# Designing a nanobody against a cysteine-rich CPCC domain

The target is a cysteine-rich CPCC domain-containing protein from Stappiaceae.

Target sequence: MNRQTACKCCGYNTIGPEGDDSYEICPVCFWEADPVQNANPEFAGGANVPSPDEARRTFSAIGACEPRFLEQVRMPHFTEFPENN

Starting nanobody, numbered sequentially along its chain: QVQLVESGGGLVQAGGSLRLSCAASGFTSNNQRVYWYRQAPGKEREWVAAIGRNPDVKRYADSVKGRFTISRDNAKNTVYLQMNSLKPEDTAVYYCNVHDFLSSGRSEHYWGQGTQVTVSA

In silico complex, binder last:
């Protein structure tokens, strides 16, 4: 895998090179890379229930894009930080 | 200007305790997640503990659960790592990381310079 892409919710480089329309699920916050939601910060009800803005607020508070994913998420590996990609 | 100052590292015997501090200044918001990572010689930097903007939400690596406690004092803009029952395997440079969530939807990431913890057998 060459360069990873930043997840629009948590900002860590956890999505493959195909990026924002890949529909991959970020292992750090469990956001699904939905191209419509990724391009529209207030758009709720896509592949993800919350909008990107809502999901980012939730992630900052508790570490997942939604509370129901708290037992499934993991912390970012050091290589997933933006400065290390 | 944002600054992170780590302190509290040192030399301690196995079974001992240390309290690390990560004092932050220059942030204009209250929207940060804070992590502790550590790096032992010859190893990759690895996650140890995390605390969310909600200070009741805390997570720990399996290797430190029950021994380490993360906490934050928002009035002082400081995050602590209380390390009890220390083992030689805990020897590492400990780094705090602040993930700052900006109102623009962007994130900023800051690392401290690290503080050395050495646990002797």
């Amino acid at each position: 895998m060459n360069r990873q892409t930043a997840c629009k919710c948590c900002g860590y480089n956890t999505i493959g090179p195909e990026g924002d329309d890949s529909y991959e699920i970020c292992p750090v916050c469990f956001w699904e890379a939905d191209p419509v939601q990724n391009a529209n910060p207030e758009f709720a009800g896509g592949a993800n229930v919350p909008s990107p803005d809502e999901a980012r607020r939730t992630f900052s508070a508790i570490g997942a894009c939604e509370p129901r994913f708290l037992e499934q998420v993991r912390m970012p590996h050091f290589t997933e930080f933006p400065e290390n990609n | 200007q944002v600054q992170l100052v780590e302190s509290g590292g040192g030399l301690v015997q196995a079974g001992g305790s240390l309290r690390l501090s990560c004092a932050a200044s220059g942030f204009t918001s209250n929207n940060q997640r804070v992590y502790w990572y550590r790096q032992a010689p010859g190893k990759e930097r690895e996650w140890v503990a995390a605390i969310g903007r909600n200070p009741d939400v805390k997570r720990y690596a399996d290797s430190v659960k029950g021994r380490f406690t993360i906490s934050r004092d928002n009035a002082k803009n400081t995050v602590y790592l209380q390390m009890n029952s220390l083992k030689p395997e805990d020897t590492a440079v400990y780094y705090c990381n602040v993930h700052d969530f900006l109102s623009s939807g962007r994130s900023e990431h800051y690392w401290g310079q690290g503080t050395q913890v050495t646990v002797s057998a």

All structures and effects on binding here are computed predictions, not measurements.

## 1. Tyrosine 35 to glycine

Q: The binder's Tyr35, in CDR1, hydrogen-bonds to target Tyr12 and packs against Tyr12, Met75 and Pro76. Is predicted binding tighter or looser with glycine?

A: Much looser. Glycine makes no lasting contact, and although neighbours shift onto target Met75, they probably cannot replace the ring and its hydroxyl. The parent sequence, meaning the best design so far, stays unchanged.

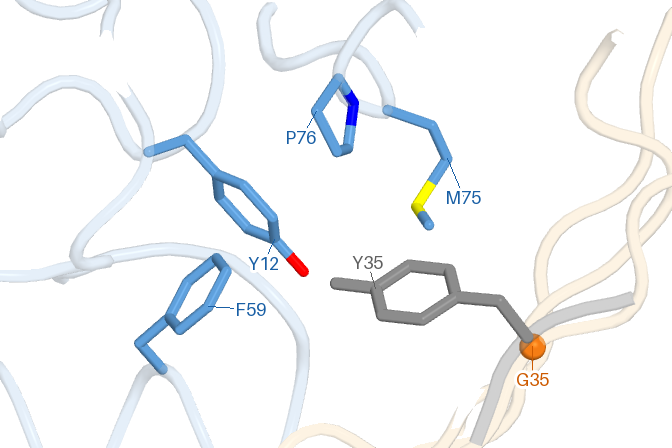
Tyrosine 35 to glycine beside Tyr12, Met75 and Pro76, with the old side chain gray, the new one orange and target residues blue. Dashes in these pictures mark polar contacts in a single prediction; the text goes by what most predictions agree on, which may be fewer bonds.

## 2. Phenylalanine 101 to tryptophan

Q: The binder's Phe101, in CDR3, rests against target Phe59 and Ser60. With tryptophan there, how well is the nanobody expected to bind?

A: Probably far less well. Tryptophan lies against target Lys8, Cys9, Cys10 and Arg56 instead, hydrogen-bonding to the Cys9 backbone. Binder hydrogen bonds to target Ser60 and Tyr12 are lost, suggesting that the larger ring unsettles its neighbours.

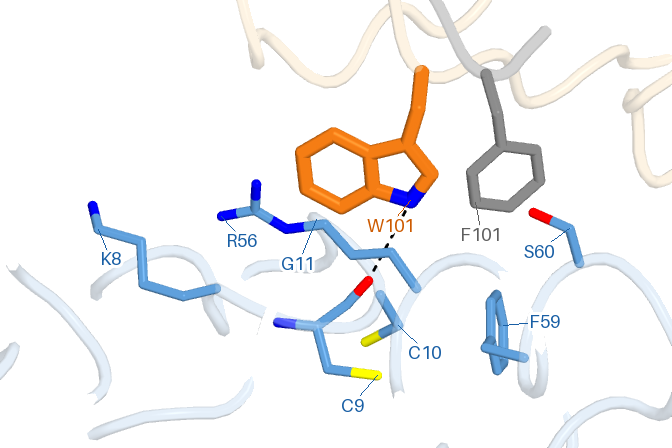
Phenylalanine 101 to tryptophan, with target Lys8, Cys9, Cys10, Arg56, Phe59 and Ser60.

## 3. Histidine 99 to arginine

Q: The binder's His99, in CDR3, packs and hydrogen-bonds with target Tyr12. Is arginine predicted to be beneficial, detrimental or neutral?

A: Detrimental. Arginine keeps both interactions and adds a hydrogen bond to the target's Cys10 backbone. However, binder Asn31 and Arg33 lose contacts around target Phe59 and Ser60, so the longer chain may cost more than it brings.

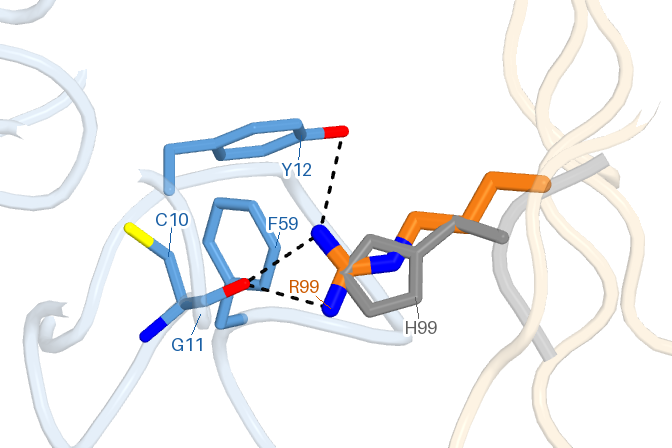
Histidine 99 to arginine, with target Cys10, Tyr12 and Phe59.

## 4. Leucine 102 to glutamine

Q: The binder's Leu102, in CDR3, has no consistent contact with the target. Is glutamine good or bad for predicted binding?

A: Bad. Glutamine makes no lasting contact either, and the contacts leave the loss unexplained.

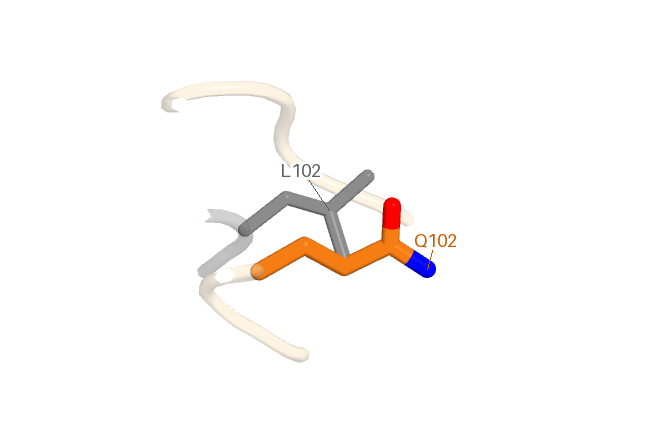
Leucine 102 to glutamine, with no target residue near enough to draw.

## 5. Arginine 53 to alanine

Q: The binder's Arg53, in CDR2, hydrogen-bonds to the target's Arg57 backbone and to Ser60, and packs against Ala61. What is the predicted net effect of alanine?

A: A net gain, and this becomes the parent sequence. Alanine keeps the backbone-to-backbone hydrogen bond with target Ser60 and nestles against that residue, while binder Ala50 picks up target Met75. Removing a positive charge near the target's Arg57 may outweigh the lost hydrogen bonds.

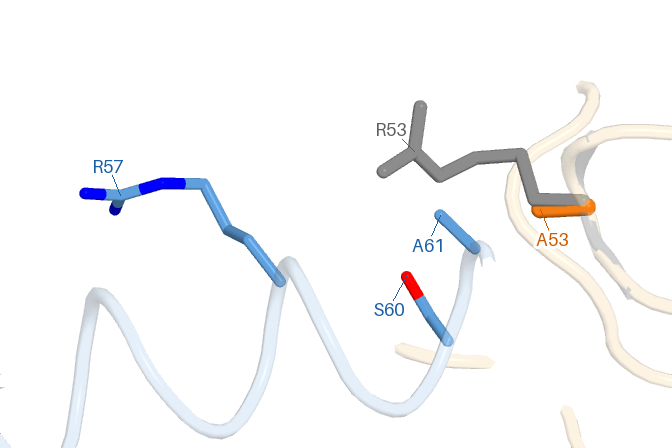
Arginine 53 to alanine, with target Arg57, Ser60 and Ala61.

## 6. Glycine 105 to phenylalanine

Q: The binder's Gly105, in CDR3, hydrogen-bonds through its backbone to target Arg56. Is modelled binding tighter or looser with phenylalanine?

A: Tighter, so Phe105 joins Ala53 in the parent sequence. The ring gives up that hydrogen bond but packs against target Lys8, Asn38, Pro41 and Pro52, and binder Ser104 now reaches target Pro41 and Asp53. The likely benefit is covering a patch that glycine leaves bare.

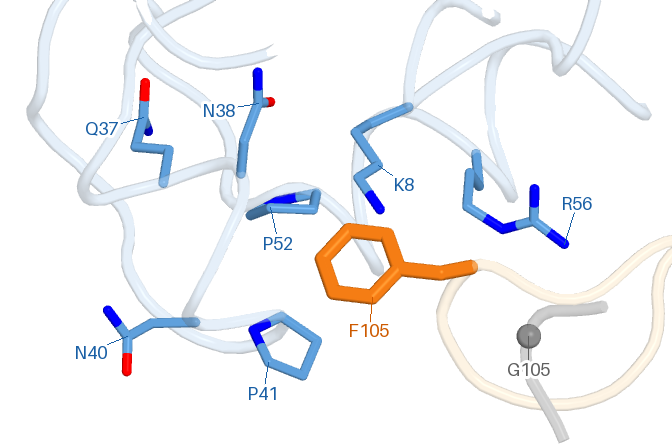
Glycine 105 to phenylalanine, with target Lys8, Asn38, Pro41, Pro52 and Arg56.

## 7. Valine 57 to alanine

Q: The binder's Val57, in CDR2, leans on target Ile62. How well is the alanine variant expected to bind?

A: Probably about as well as before, so valine stays. Alanine still touches Ile62, which suggests that a small nonpolar group is enough here.

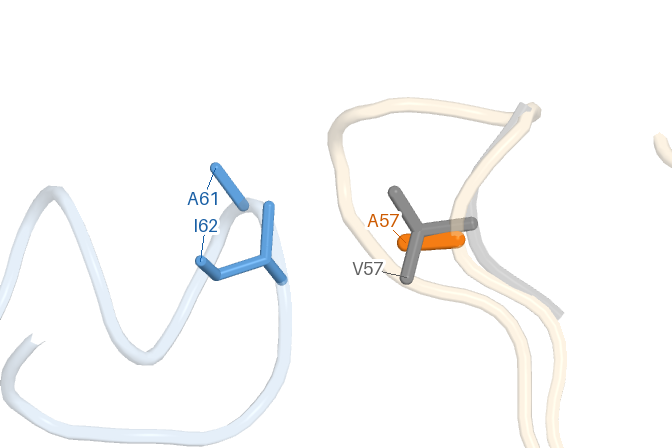
Valine 57 to alanine, with target Ala61 and Ile62.

## 8. Phenylalanine 105 to leucine

Q: The binder's Phe105 covers target Lys8, Asn38, Pro41 and Pro52. Which predicted label suits leucine: beneficial, detrimental or neutral?

A: Detrimental. Leucine retains only Pro41, which binder Ser104 stops touching. Being hydrophobic seems insufficient without the reach of the broad, flat ring.

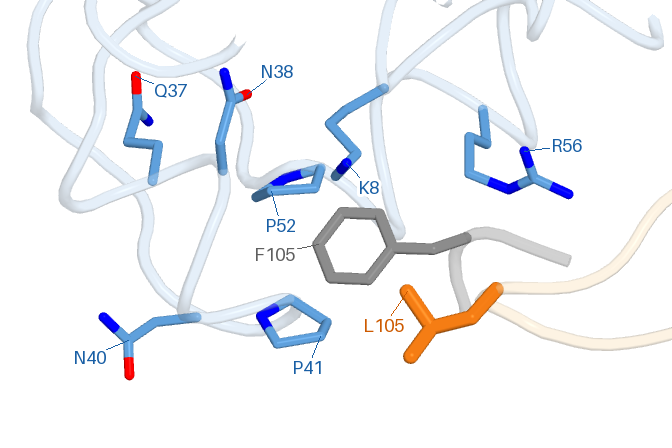
Phenylalanine 105 to leucine, with target Lys8, Asn38, Pro41 and Pro52.

## 9. Leucine 102 to glutamate

Q: In the current parent sequence, the binder's Leu102 just grazes target Arg56. Is glutamate expected to be good or bad for binding?

A: Bad. Despite its opposite charge, glutamate also only brushes Arg56, and binder Ser107 loses its hydrogen bond to that residue. Since both polar replacements fare worse, leucine may help shape the loop, though the contacts do not establish this.

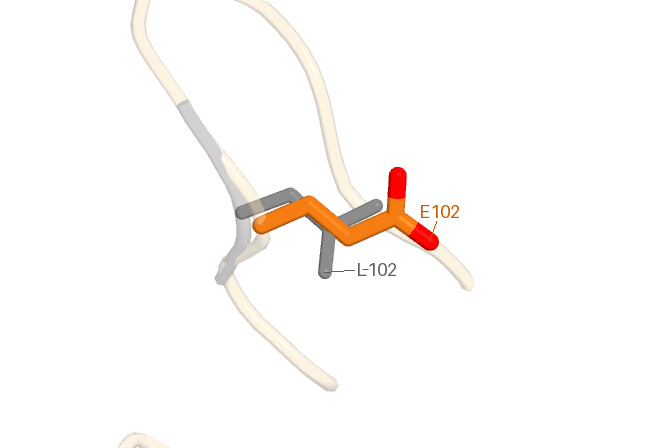
Leucine 102 to glutamate, with no target residue within drawing range.

## 10. Phenylalanine 105 to histidine

Q: What is the predicted net effect when histidine replaces the binder's Phe105, which lies against target Lys8, Asn38, Pro41 and Pro52?

A: A net loss. Histidine touches only Pro41, and binder Ser104 trades target Pro41 and Asp53 for a backbone hydrogen bond to Arg56. Taken with leucine, this suggests that the patch favors a ring both large and nonpolar.

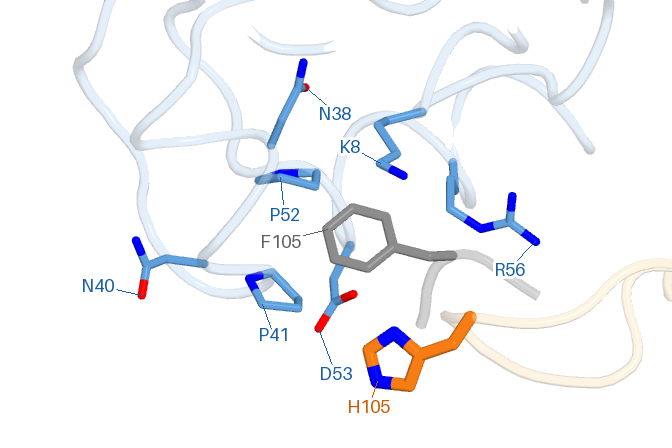
Phenylalanine 105 to histidine, with target Lys8, Asn38, Pro41, Pro52 and Asp53.

## 11. Alanine 53 to glutamine

Q: The binder's Ala53 packs against target Ser60 and shares a backbone hydrogen bond with it. Is predicted binding tighter or looser with glutamine?

A: Neither, really, and alanine stays. Glutamine preserves both contacts. A longer neutral chain is tolerated, so the earlier gain probably owes more to removing arginine than to alanine's small size.

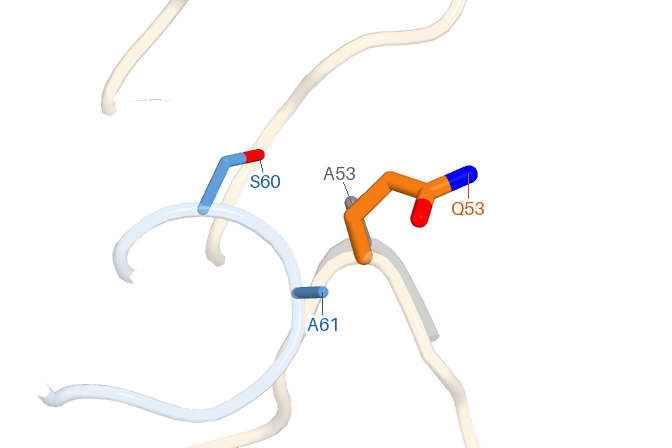
Alanine 53 to glutamine, with target Ser60 and Ala61.

## 12. Serine 104 to alanine

Q: The binder's Ser104, in CDR3, touches target Pro41 and hydrogen-bonds to target Asp53. How well is the alanine variant predicted to bind?

A: Probably about as well, so serine remains. Both contacts go, but the backbones of binder Ala104 and Leu102 now hydrogen-bond to target Arg56, which may compensate.

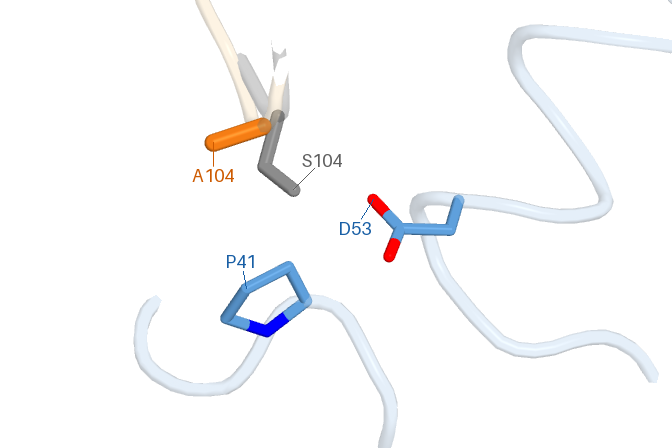
Serine 104 to alanine, with target Pro41 and Asp53.

## 13. Phenylalanine 101 to leucine

Q: The binder's Phe101 sits on target Phe59 and Ser60. Is leucine expected to be beneficial, detrimental or neutral?

A: Detrimental. Leucine keeps Phe59 and gains target Cys10 and Arg56, but leaves Ser60, and binder Ala50, Ala53 and Ser104 lose packing. Larger and smaller replacements both abandon Ser60, suggesting that phenylalanine has the shape this spot favors.

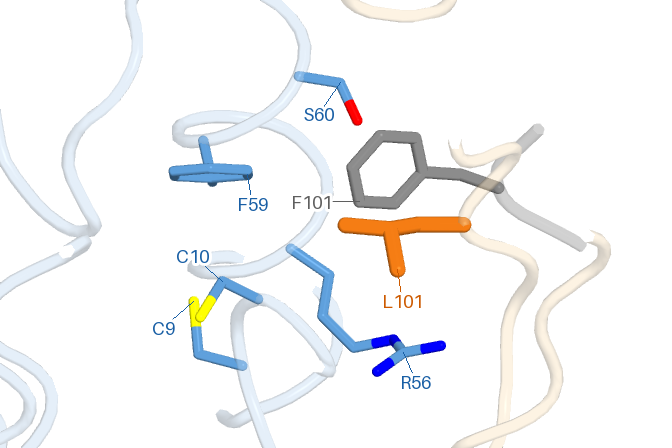
Phenylalanine 101 to leucine, with target Cys10, Arg56, Phe59 and Ser60.

## 14. Arginine 106 to aspartate

Q: The backbone of the binder's Arg106, in CDR3, hydrogen-bonds to target Arg56. Is aspartate good or bad for modelled binding?

A: Neither good nor bad, and arginine stays. Aspartate makes the same bond. Reversing the charge probably matters little because the backbone does the work.

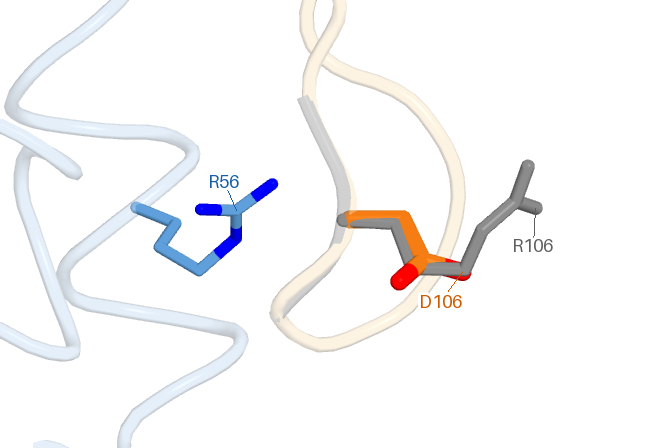
Arginine 106 to aspartate, with target Arg56.

## 15. Asparagine 31 to arginine

Q: The binder's Asn31, in CDR1, hydrogen-bonds to target Ser60. What net effect is predicted for arginine?

A: A net loss. Arginine drops that bond and lies against target Arg57. The missing bond and the pairing of like charges could both contribute.

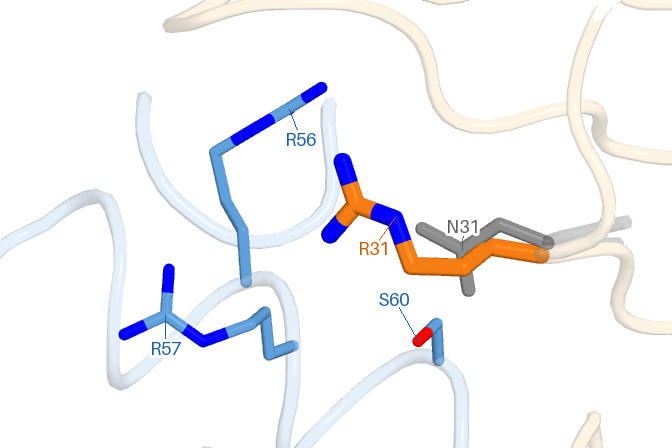
Asparagine 31 to arginine, with target Arg56, Arg57 and Ser60.

## 16. Arginine 33 to asparagine

Q: The binder's Arg33, in CDR1, hydrogen-bonds to the backbone of target Phe59 and packs along Phe59 and Ser60. Is predicted binding tighter or looser with asparagine?

A: Much looser. The complex can no longer be modelled reliably, so no new contacts can be assigned. Asparagine may be too short to supply arginine's packing and hydrogen bond.

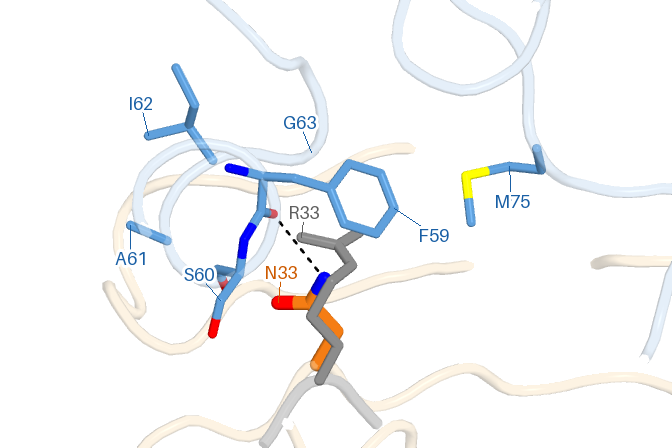
Arginine 33 to asparagine, with target Phe59, Ser60 and Met75.

## 17. Histidine 99 to valine

Q: The binder's His99 rests against target Tyr12 and hydrogen-bonds to it. How well is the valine variant expected to bind?

A: Probably less well. Valine hardly reaches Tyr12, and binder Tyr35 also stops packing against it. With arginine also unfavorable, histidine seems to offer a suitable mix of compactness and hydrogen bonding.

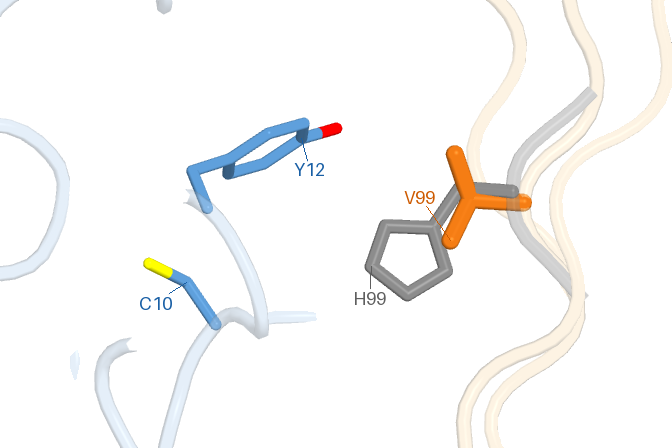
Histidine 99 to valine, with target Cys10 and Tyr12.

## What this target wants from a binder

The best design carries two substitutions, arginine 53 to alanine and glycine 105 to phenylalanine. It is predicted to bind far better than the starting nanobody, with a confidently modelled interface.

Final sequence: QVQLVESGGGLVQAGGSLRLSCAASGFTSNNQRVYWYRQAPGKEREWVAAIGANPDVKRYADSVKGRFTISRDNAKNTVYLQMNSLKPEDTAVYYCNVHDFLSSFRSEHYWGQGTQVTVSA

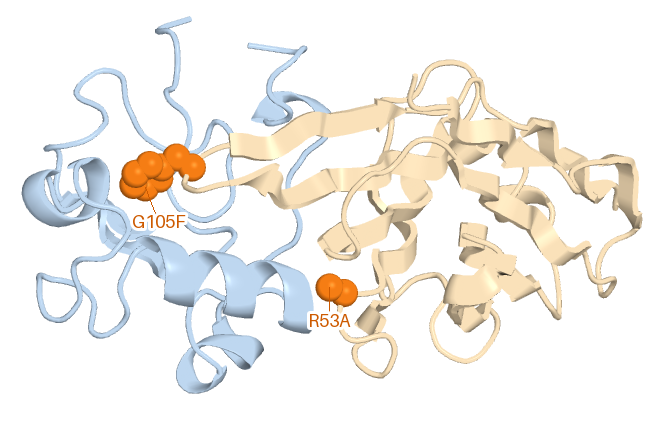
The final complex, with the target pale blue, the binder pale orange and the substituted side chains as orange spheres.

The predictions favor binder Tyr35 and His99 as hydrogen-bonding rings against target Tyr12. At the target helix bearing Phe59 and Ser60, they favor the binder's short polar Asn31, long Arg33 and aromatic Phe101, with a neutral residue at 53. At binder position 105, phenylalanine best covers target Lys8, Asn38, Pro41 and Pro52.

The binder's framework residues Tyr37, Arg45, Trp47 and Trp111 meet the target stretch from Met75 to Glu83, though their importance is untested. Binder positions 57, 104 and 106 each tolerate the substitution tried.

In the binder, the predictions argue against shortening Arg33 or Tyr35, resizing His99 or Phe101, shrinking Phe105, placing arginine at 31 or 53, and making Leu102 polar.